Target, a HEPN domain-containing protein from Bacillota: MEGSIEELSKYRYETSLENIADAKLMFDNGRYKNALNRAYYAIFHAIRAVCALDGFDSSKHSGVISYFNQNYVKSGVFTKELSKIIKYSSESREKADYLDFFIASKEDAEKQIEQAECFVECIGEYLAKEKIL

Starting design, a 93-residue minibinder: RIAIDAELIELEDGSFLVSLRTRQGREYSAESSSLAAIAKHLVKFYLEAVVDRAEARGDSPEEIERYQARNADYAARLGPRLLERLERARRAQ

Co-folded model of the target and the binder:
């Protein structure tokens, strides 16, 4: 069986689920900065799973996110809430990477894991409807 | 005296994970290769949170100014105490 767009999409979605599990593990160990990073990558890989269906990819995270917002959120396939989740998670990751010293809150890490789970669940429902899952 | 409830774990790469719990039960963590940096930044964070809470509850501008005026002195006293506590915790591991 040849590698397909559908197999690539499914693989990326499975990678998003692995990142959710990793985020929870980091959170349980008090590693809230790492948990935030894993939650972001869960969201990002879920986005890439959807973009794979259109054959779209970009070397820049911002390009991937812009494509998803324009073609899947503005079009009405997904609610605007997903764009808010992406923005919040993106901003947290940028702060964590940019600041010389980052103090991470348990409450924020917990909230962002919950938001990432909600995001990935919405993507999974879409991919199931598209017969990828 | 010091109202900072902190816990230390040394990670495999030699860096440190420090968890902070406030009296309100909020939890934070920081990671760094330098315990001195962690102690300095946690004390600063804690003192700034005191000012933020005073502002939120509507304390007078004079009370807030007194808190801010004391922060440097408090940091000079609390920073070394927190660092010493973290160093003791590190040695106990």

The site comprised two stretches of the target: N29 to N34, and the loop from D100 to S105 with the helical K106 and E107 beyond it. All structures and binding outcomes described here were computed, not measured.

In the starting model, the binder's third strand lay along the target, with binder E27 and S29 hydrogen-bonded backbone to backbone with target K106 and A104. Binder E27 and E31 formed salt bridges with target K106 and R31, respectively. From the binder's first helix, I38 and H41 rested against target F101, and F45 against target I103. Each round modified the parent, meaning the best design up to that point.

## Round 1: position 11

The substitution was L to N at position 11, in the binder's first strand, where leucine grazed target R31. Relative to the parent, predicted binding deteriorated sharply. The variant could not be placed reliably on the target, and so slight an original contact did not explain the size of the loss.

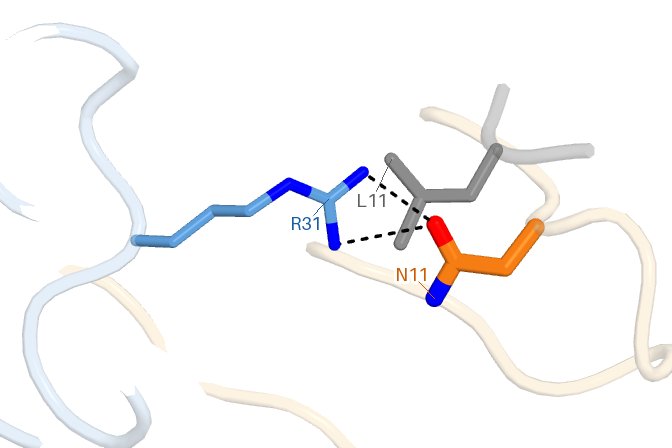
L to N at position 11 beside target R31, with the old side chain gray, the new one orange and target residues blue. In every panel, a dashed line is a polar contact in that particular model; the discussion ignores those that don't recur across predictions.

## Round 2: position 11

The same leucine at the edge of target R31 was changed again, L to D at position 11. Taken on its own, this appeared to strongly disfavor modelled binding. No dependable complex emerged, although aspartate could in principle pair with arginine. Both polar replacements suggested that leucine's hydrophobic character mattered.

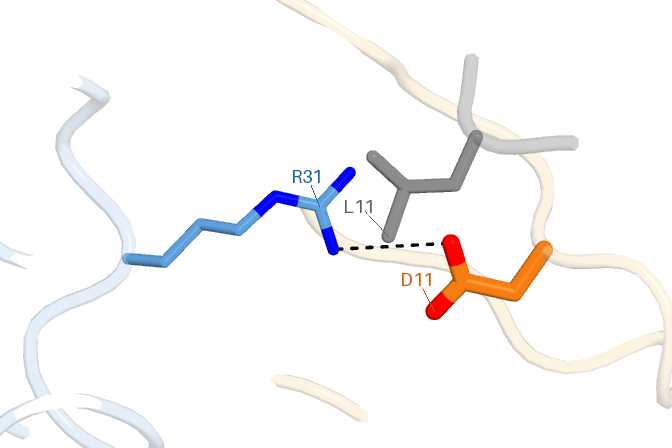
L to D at position 11, shown with target R31.

## Round 3: positions 28 and 41

Y to F at position 28 was combined with H to D at position 41. Binder Y28 had lain across target I103, A104 and S105, and binder H41 against target F101. Introducing the pair gave a steep decline in predicted binding. The bound arrangement became uncertain. Either the lost hydroxyl or a negative charge beside an aromatic ring could have been responsible.

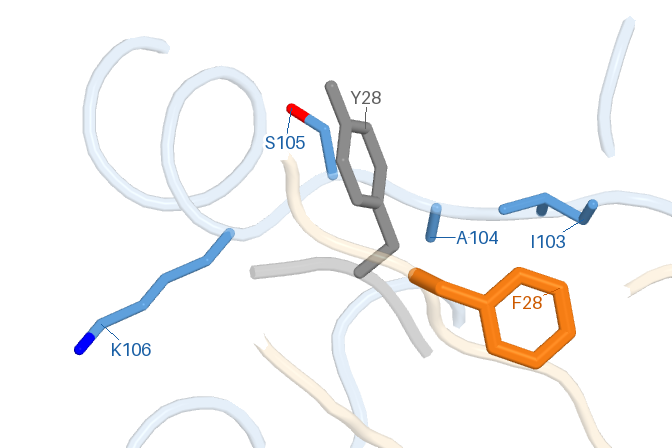
Y to F at position 28, laid onto the parent's pose, with target I103, A104, S105 and K106.

## Round 4: position 26

R to D at position 26 reversed a charge on the binder's third strand, where arginine brushed target E107. Compared with the parent, computed binding deteriorated greatly. No credible placement was found, possibly because aspartate repelled the target's glutamate.

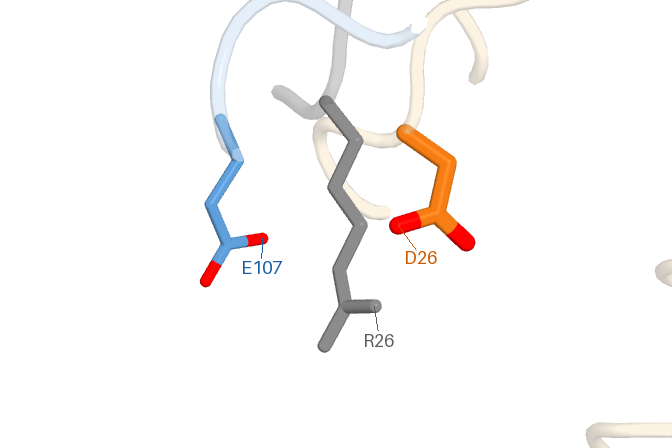
R to D at position 26, laid onto the parent's pose, with target E107.

## Round 5: position 26

R to E at position 26 put a longer acidic side chain in place of the arginine that skimmed target E107. By itself, it appeared to heavily disfavor predicted binding. The complex was again unresolved, consistent with a penalty for negative charge at either length.

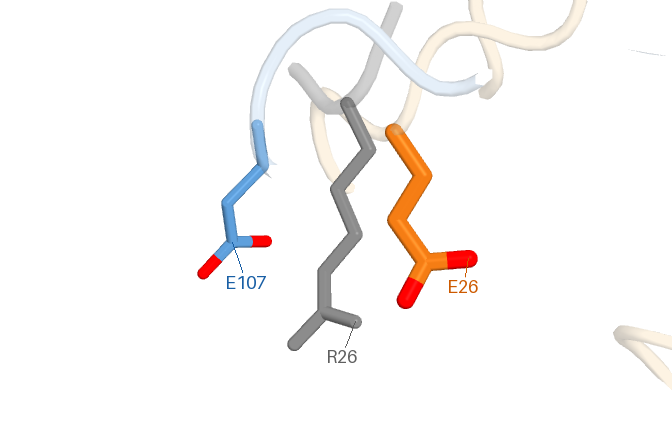
R to E at position 26, overlaid on the parent's pose near target E107.

## Round 6: positions 17 and 45

L to P at position 17, in the binder's second strand, accompanied F to L at position 45. The original residues had contacted target G30 and I103, respectively. Together the substitutions brought a large decline in modelled binding. The binder had no well-defined position. Proline may have disrupted the strand, or leucine may have covered target I103 poorly; the effects were not separated.

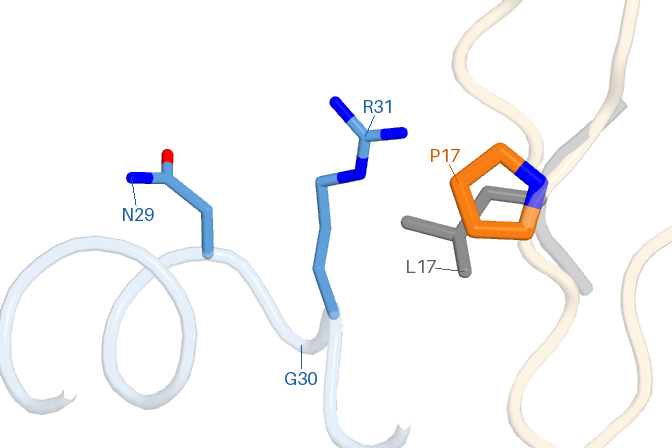
L to P at position 17, laid onto the parent's pose, with target N29, G30 and R31.

## Round 7: positions 3 and 51

A to Q at position 3, in a binder loop, was paired with V to A at position 51, in the first helix. Neither original residue had touched the target consistently. Predicted binding persisted essentially unchanged, and the parent was kept. The new residues also lacked lasting contacts, which probably accounted for the neutral result.

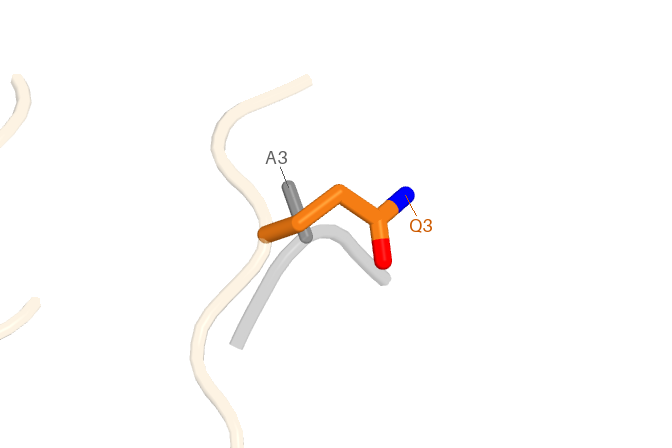
A to Q at position 3, with no target residue near enough to draw.

## Round 8: position 45

F to I at position 45 replaced the binder ring that rested on target I103. In isolation, the substitution appeared to disfavor computed binding. The resulting pose was unreliable. Isoleucine remained hydrophobic, but its shorter, branched shape may not have reproduced the ring's packing.

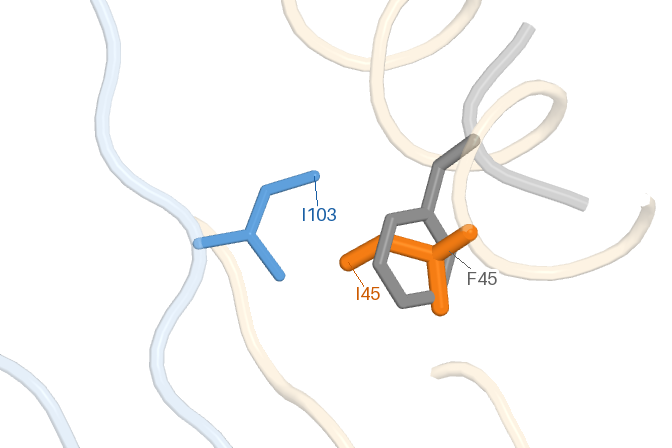
F to I at position 45, shown with target I103.

## Round 9: position 45

F to H at position 45 exchanged the phenyl ring on target I103 for a smaller, more polar one. Introducing it produced a decline in predicted binding. No convincing complex formed in the model, suggesting that a ring alone could not stand in for phenylalanine's size and hydrophobicity.

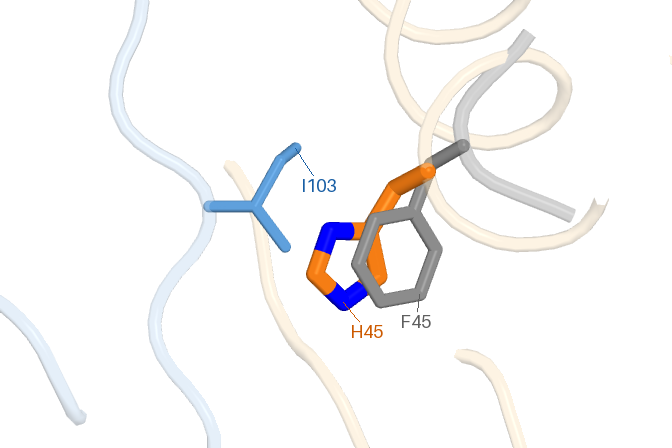
F to H at position 45, next to target I103.

## Round 10: positions 26 and 31

R to H at position 26 was made with E to S at position 31. Binder R26 had lightly touched target E107, while binder E31 had formed a salt bridge with target R31. Against the parent, modelled binding deteriorated severely. The binder's placement became doubtful. Both changes removed a complementary charge, a plausible cause that could not be assigned to either alone.

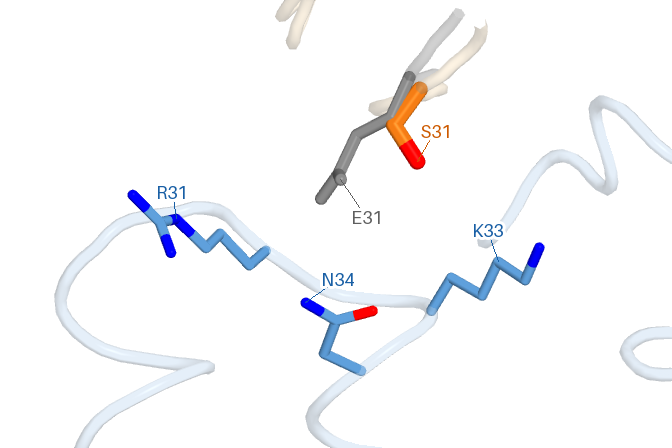
E to S at position 31, with target R31, K33 and N34.

## Round 11: position 9

I to R at position 9 altered a residue in the binder's first strand that had no persistent target contact. Taken on its own, it appeared to favor predicted binding, and it was carried forward. Binder R9 hydrogen-bonded to the backbone of target N29. Arginine's length and hydrogen-bond donors probably let it engage a carbonyl unavailable to isoleucine.

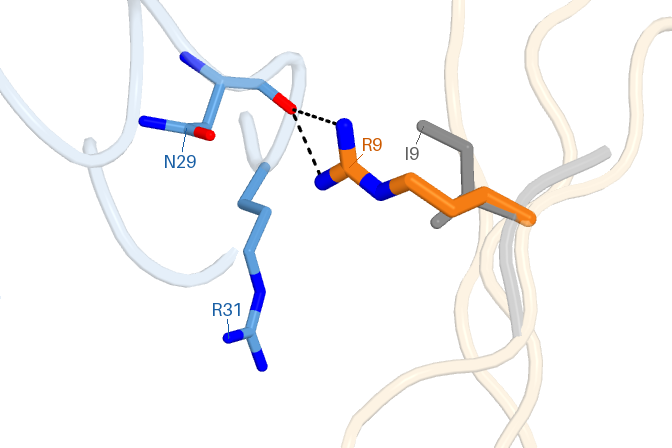
I to R at position 9, with target N29 and R31.

## Round 12: position 17

L to F at position 17 enlarged a binder residue that, in the new parent, just reached target N29, G30 and R31. The result was a steep decline in computed binding. No trustworthy pose was obtained. The rigid ring may have crowded this turn of the target or the binder's own sheet.

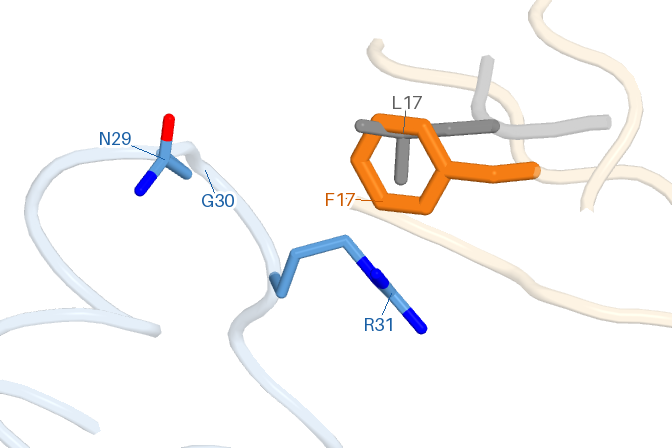
L to F at position 17, with target N29, G30 and R31.

## Round 13: position 48

E to I at position 48 replaced a glutamate in the binder's first helix that had not steadily engaged the target. Relative to the parent, predicted binding improved, and the substitution was retained alongside R9. Binder I48 settled against target I103, probably extending the hydrophobic cover provided by binder F45.

Contacts also shifted elsewhere. Binder E31 gained a hydrogen bond to target N34, binder H41 gained one to the backbone of target F102, and binder K40 met target F101. Binder Y28 lost its packing against target A104, as did binder A30 and I38 against target F101.

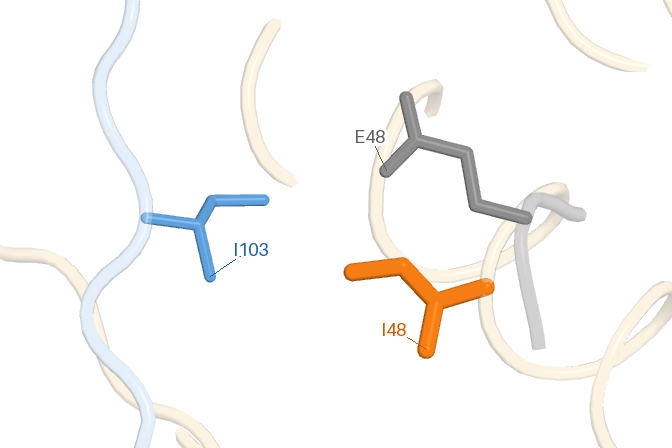
E to I at position 48, with the old binder laid onto the new pose beside target I103.

## Round 14: position 44

The substitution was K to L at position 44, in the binder's first helix. Lysine had hydrogen-bonded to the backbone of target D100 and F101 and leaned on target F101 and I103. Alone, the change appeared to disfavor modelled binding. Leucine kept only the contact with target I103, so the lost hydrogen bonds and packing were the likely cost in this parent.

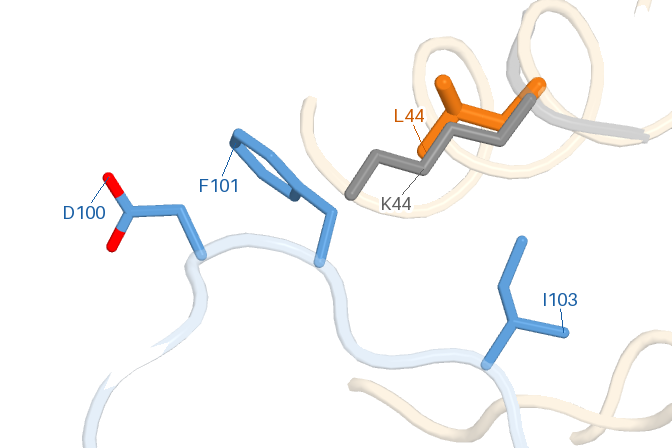
K to L at position 44, with target D100, F101 and I103.

## Round 15: position 28

Y to I at position 28 removed the binder ring that lay against target I103 and S105. Introducing it caused a large decline in predicted binding. The model gave no firm placement, perhaps because a compact, branched side chain could not span the target loop as tyrosine had.

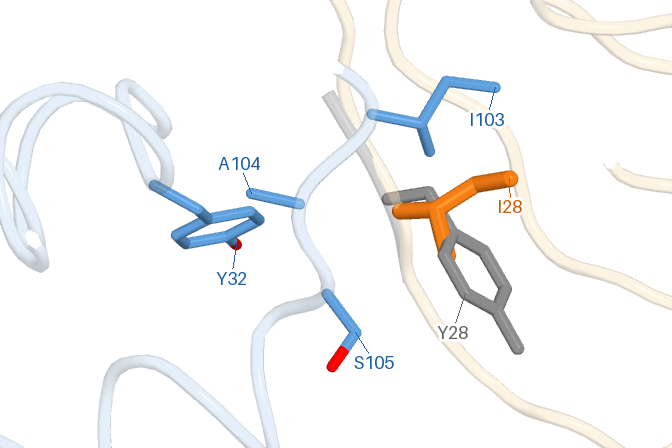
Y to I at position 28, with target Y32, I103, A104 and S105.

## Round 16: position 28

Y to M at position 28 placed a flexible side chain where tyrosine had met target I103 and S105. Compared with the parent, computed binding deteriorated sharply. Methionine reached only target I103. Binder H41 and K44 lost their hydrogen bonds to the backbone of target F102 and D100, respectively, and K44 no longer packed against target F101. The tyrosine therefore seemed to help align the target loop with the binder's helix.

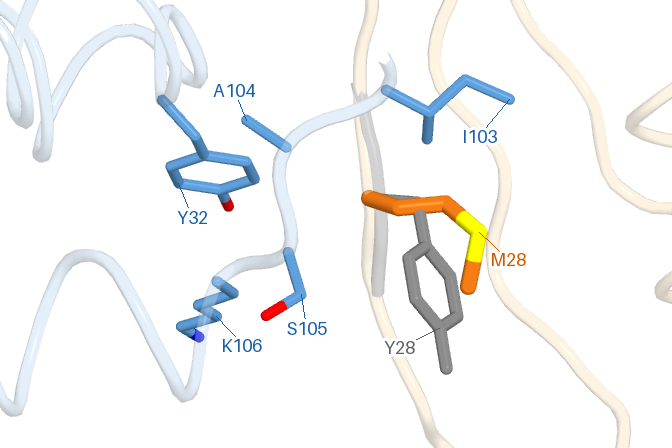
Y to M at position 28, with target Y32 and I103 through K106.

## Round 17: positions 43 and 44

V to G at position 43 was combined with K to L at position 44. Binder V43 had no regular target contact, whereas binder K44 had engaged target D100, F101 and I103. Taken together, the substitutions appeared to favor predicted binding, and both entered the parent.

Binder G43 made no sustained contact, and L44 again touched only target I103. Because the leucine alone had fared worse in round 14, glycine made the difference in this pairing. The contacts did not explain why, although a subtle adjustment of the helix was possible.

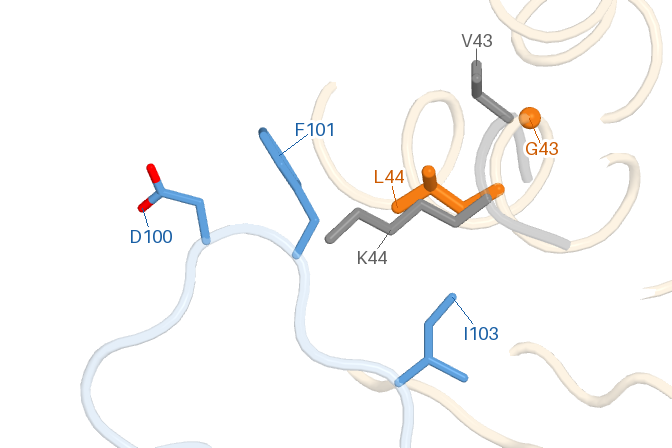
K to L at position 44 and V to G at position 43, with target D100, F101 and I103.

## Round 18: position 45

F to W at position 45 enlarged the binder ring facing target I103. This brought a severe decline in modelled binding. Tryptophan still contacted target I103, but binder L44 no longer did, while binder Y28 regained target A104. The added bulk may have displaced its neighbors. With the isoleucine and histidine results, this suggested a space closely fitted to phenylalanine.

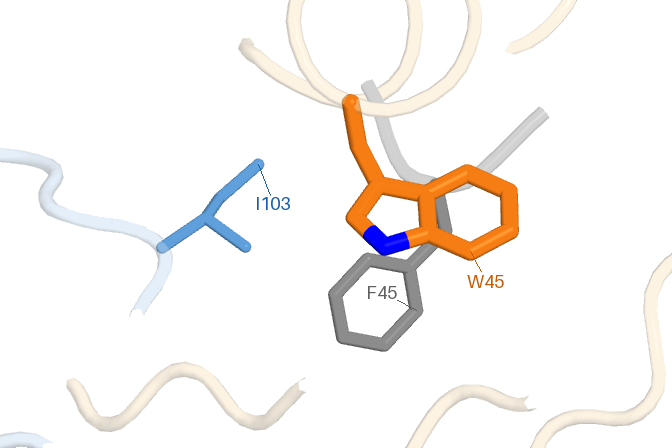
F to W at position 45, beside target I103.

## Round 19: positions 37 and 51

A to L at position 37 was paired with V to A at position 51, both in the binder's first helix. A37 had grazed target F101, and V51 had no stable target contact. Relative to the parent, predicted binding improved, and both substitutions were kept.

Binder L37 lightly touched target D100 and F101, binder A51 made no lasting contact, and binder L11 now packed against target R31. The neutral result in round 7 hinted that L37 mattered more than A51, but neither was tested alone.

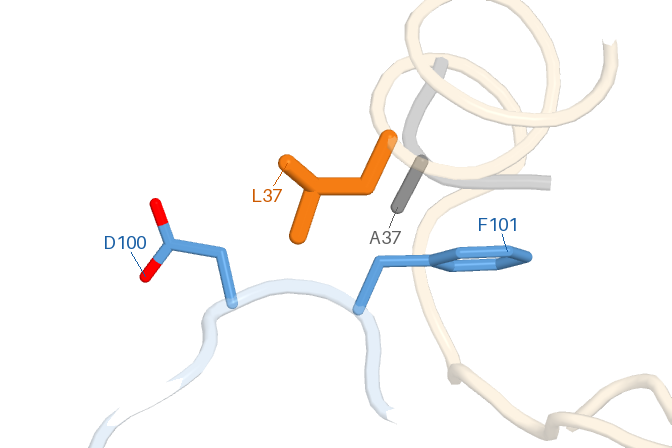
A to L at position 37, with target D100 and F101.

## Final design and target preferences

The best design overall came from round 19: RIAIDAELRELEDGSFLVSLRTRQGREYSAESSSLALIAKHLGLFYLIAVADRAEARGDSPEEIERYQARNADYAARLGPRLLERLERARRAQ

It differed from the start by R9, L37, G43, L44, I48 and A51. Its predicted binding was far better, and its interface was modelled with confidence.

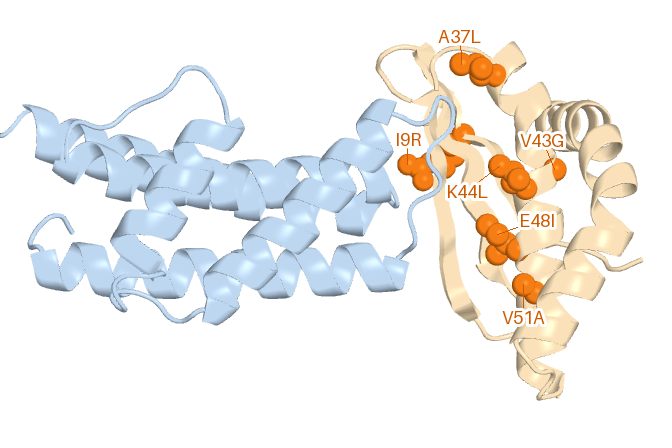
The whole final complex, with the target pale blue, the binder pale orange and side chains that differ from the start as orange spheres.

The predictions favored a binder strand paired with the target backbone, through binder E27 to target K106 and binder S29 to target A104. Complementary polar groups surrounded this pairing: acidic binder residues 27 and 31 opposite target K106 and R31, arginine at binder position 26 near target E107, and arginine at position 9 reaching the backbone of target N29.

They also favored close cover of the target's hydrophobic loop residues. Target I103 was enclosed by binder Y28, A30, L44, F45 and I48, while target F101 met binder V18, A30, I38 and H41. Tyrosine was preferred at binder position 28, phenylalanine at 45 and an aliphatic side chain at 48, along with leucines at 11 and 17 against target R31.

On the binder, the predictions argued against acidic residues at 26, small polar residues at 11, a bulky ring at 17, nonaromatic residues at 28, and either smaller or larger side chains at 45. Trading lysine's hydrogen bonds for leucine at 44 was favored only with glycine at 43.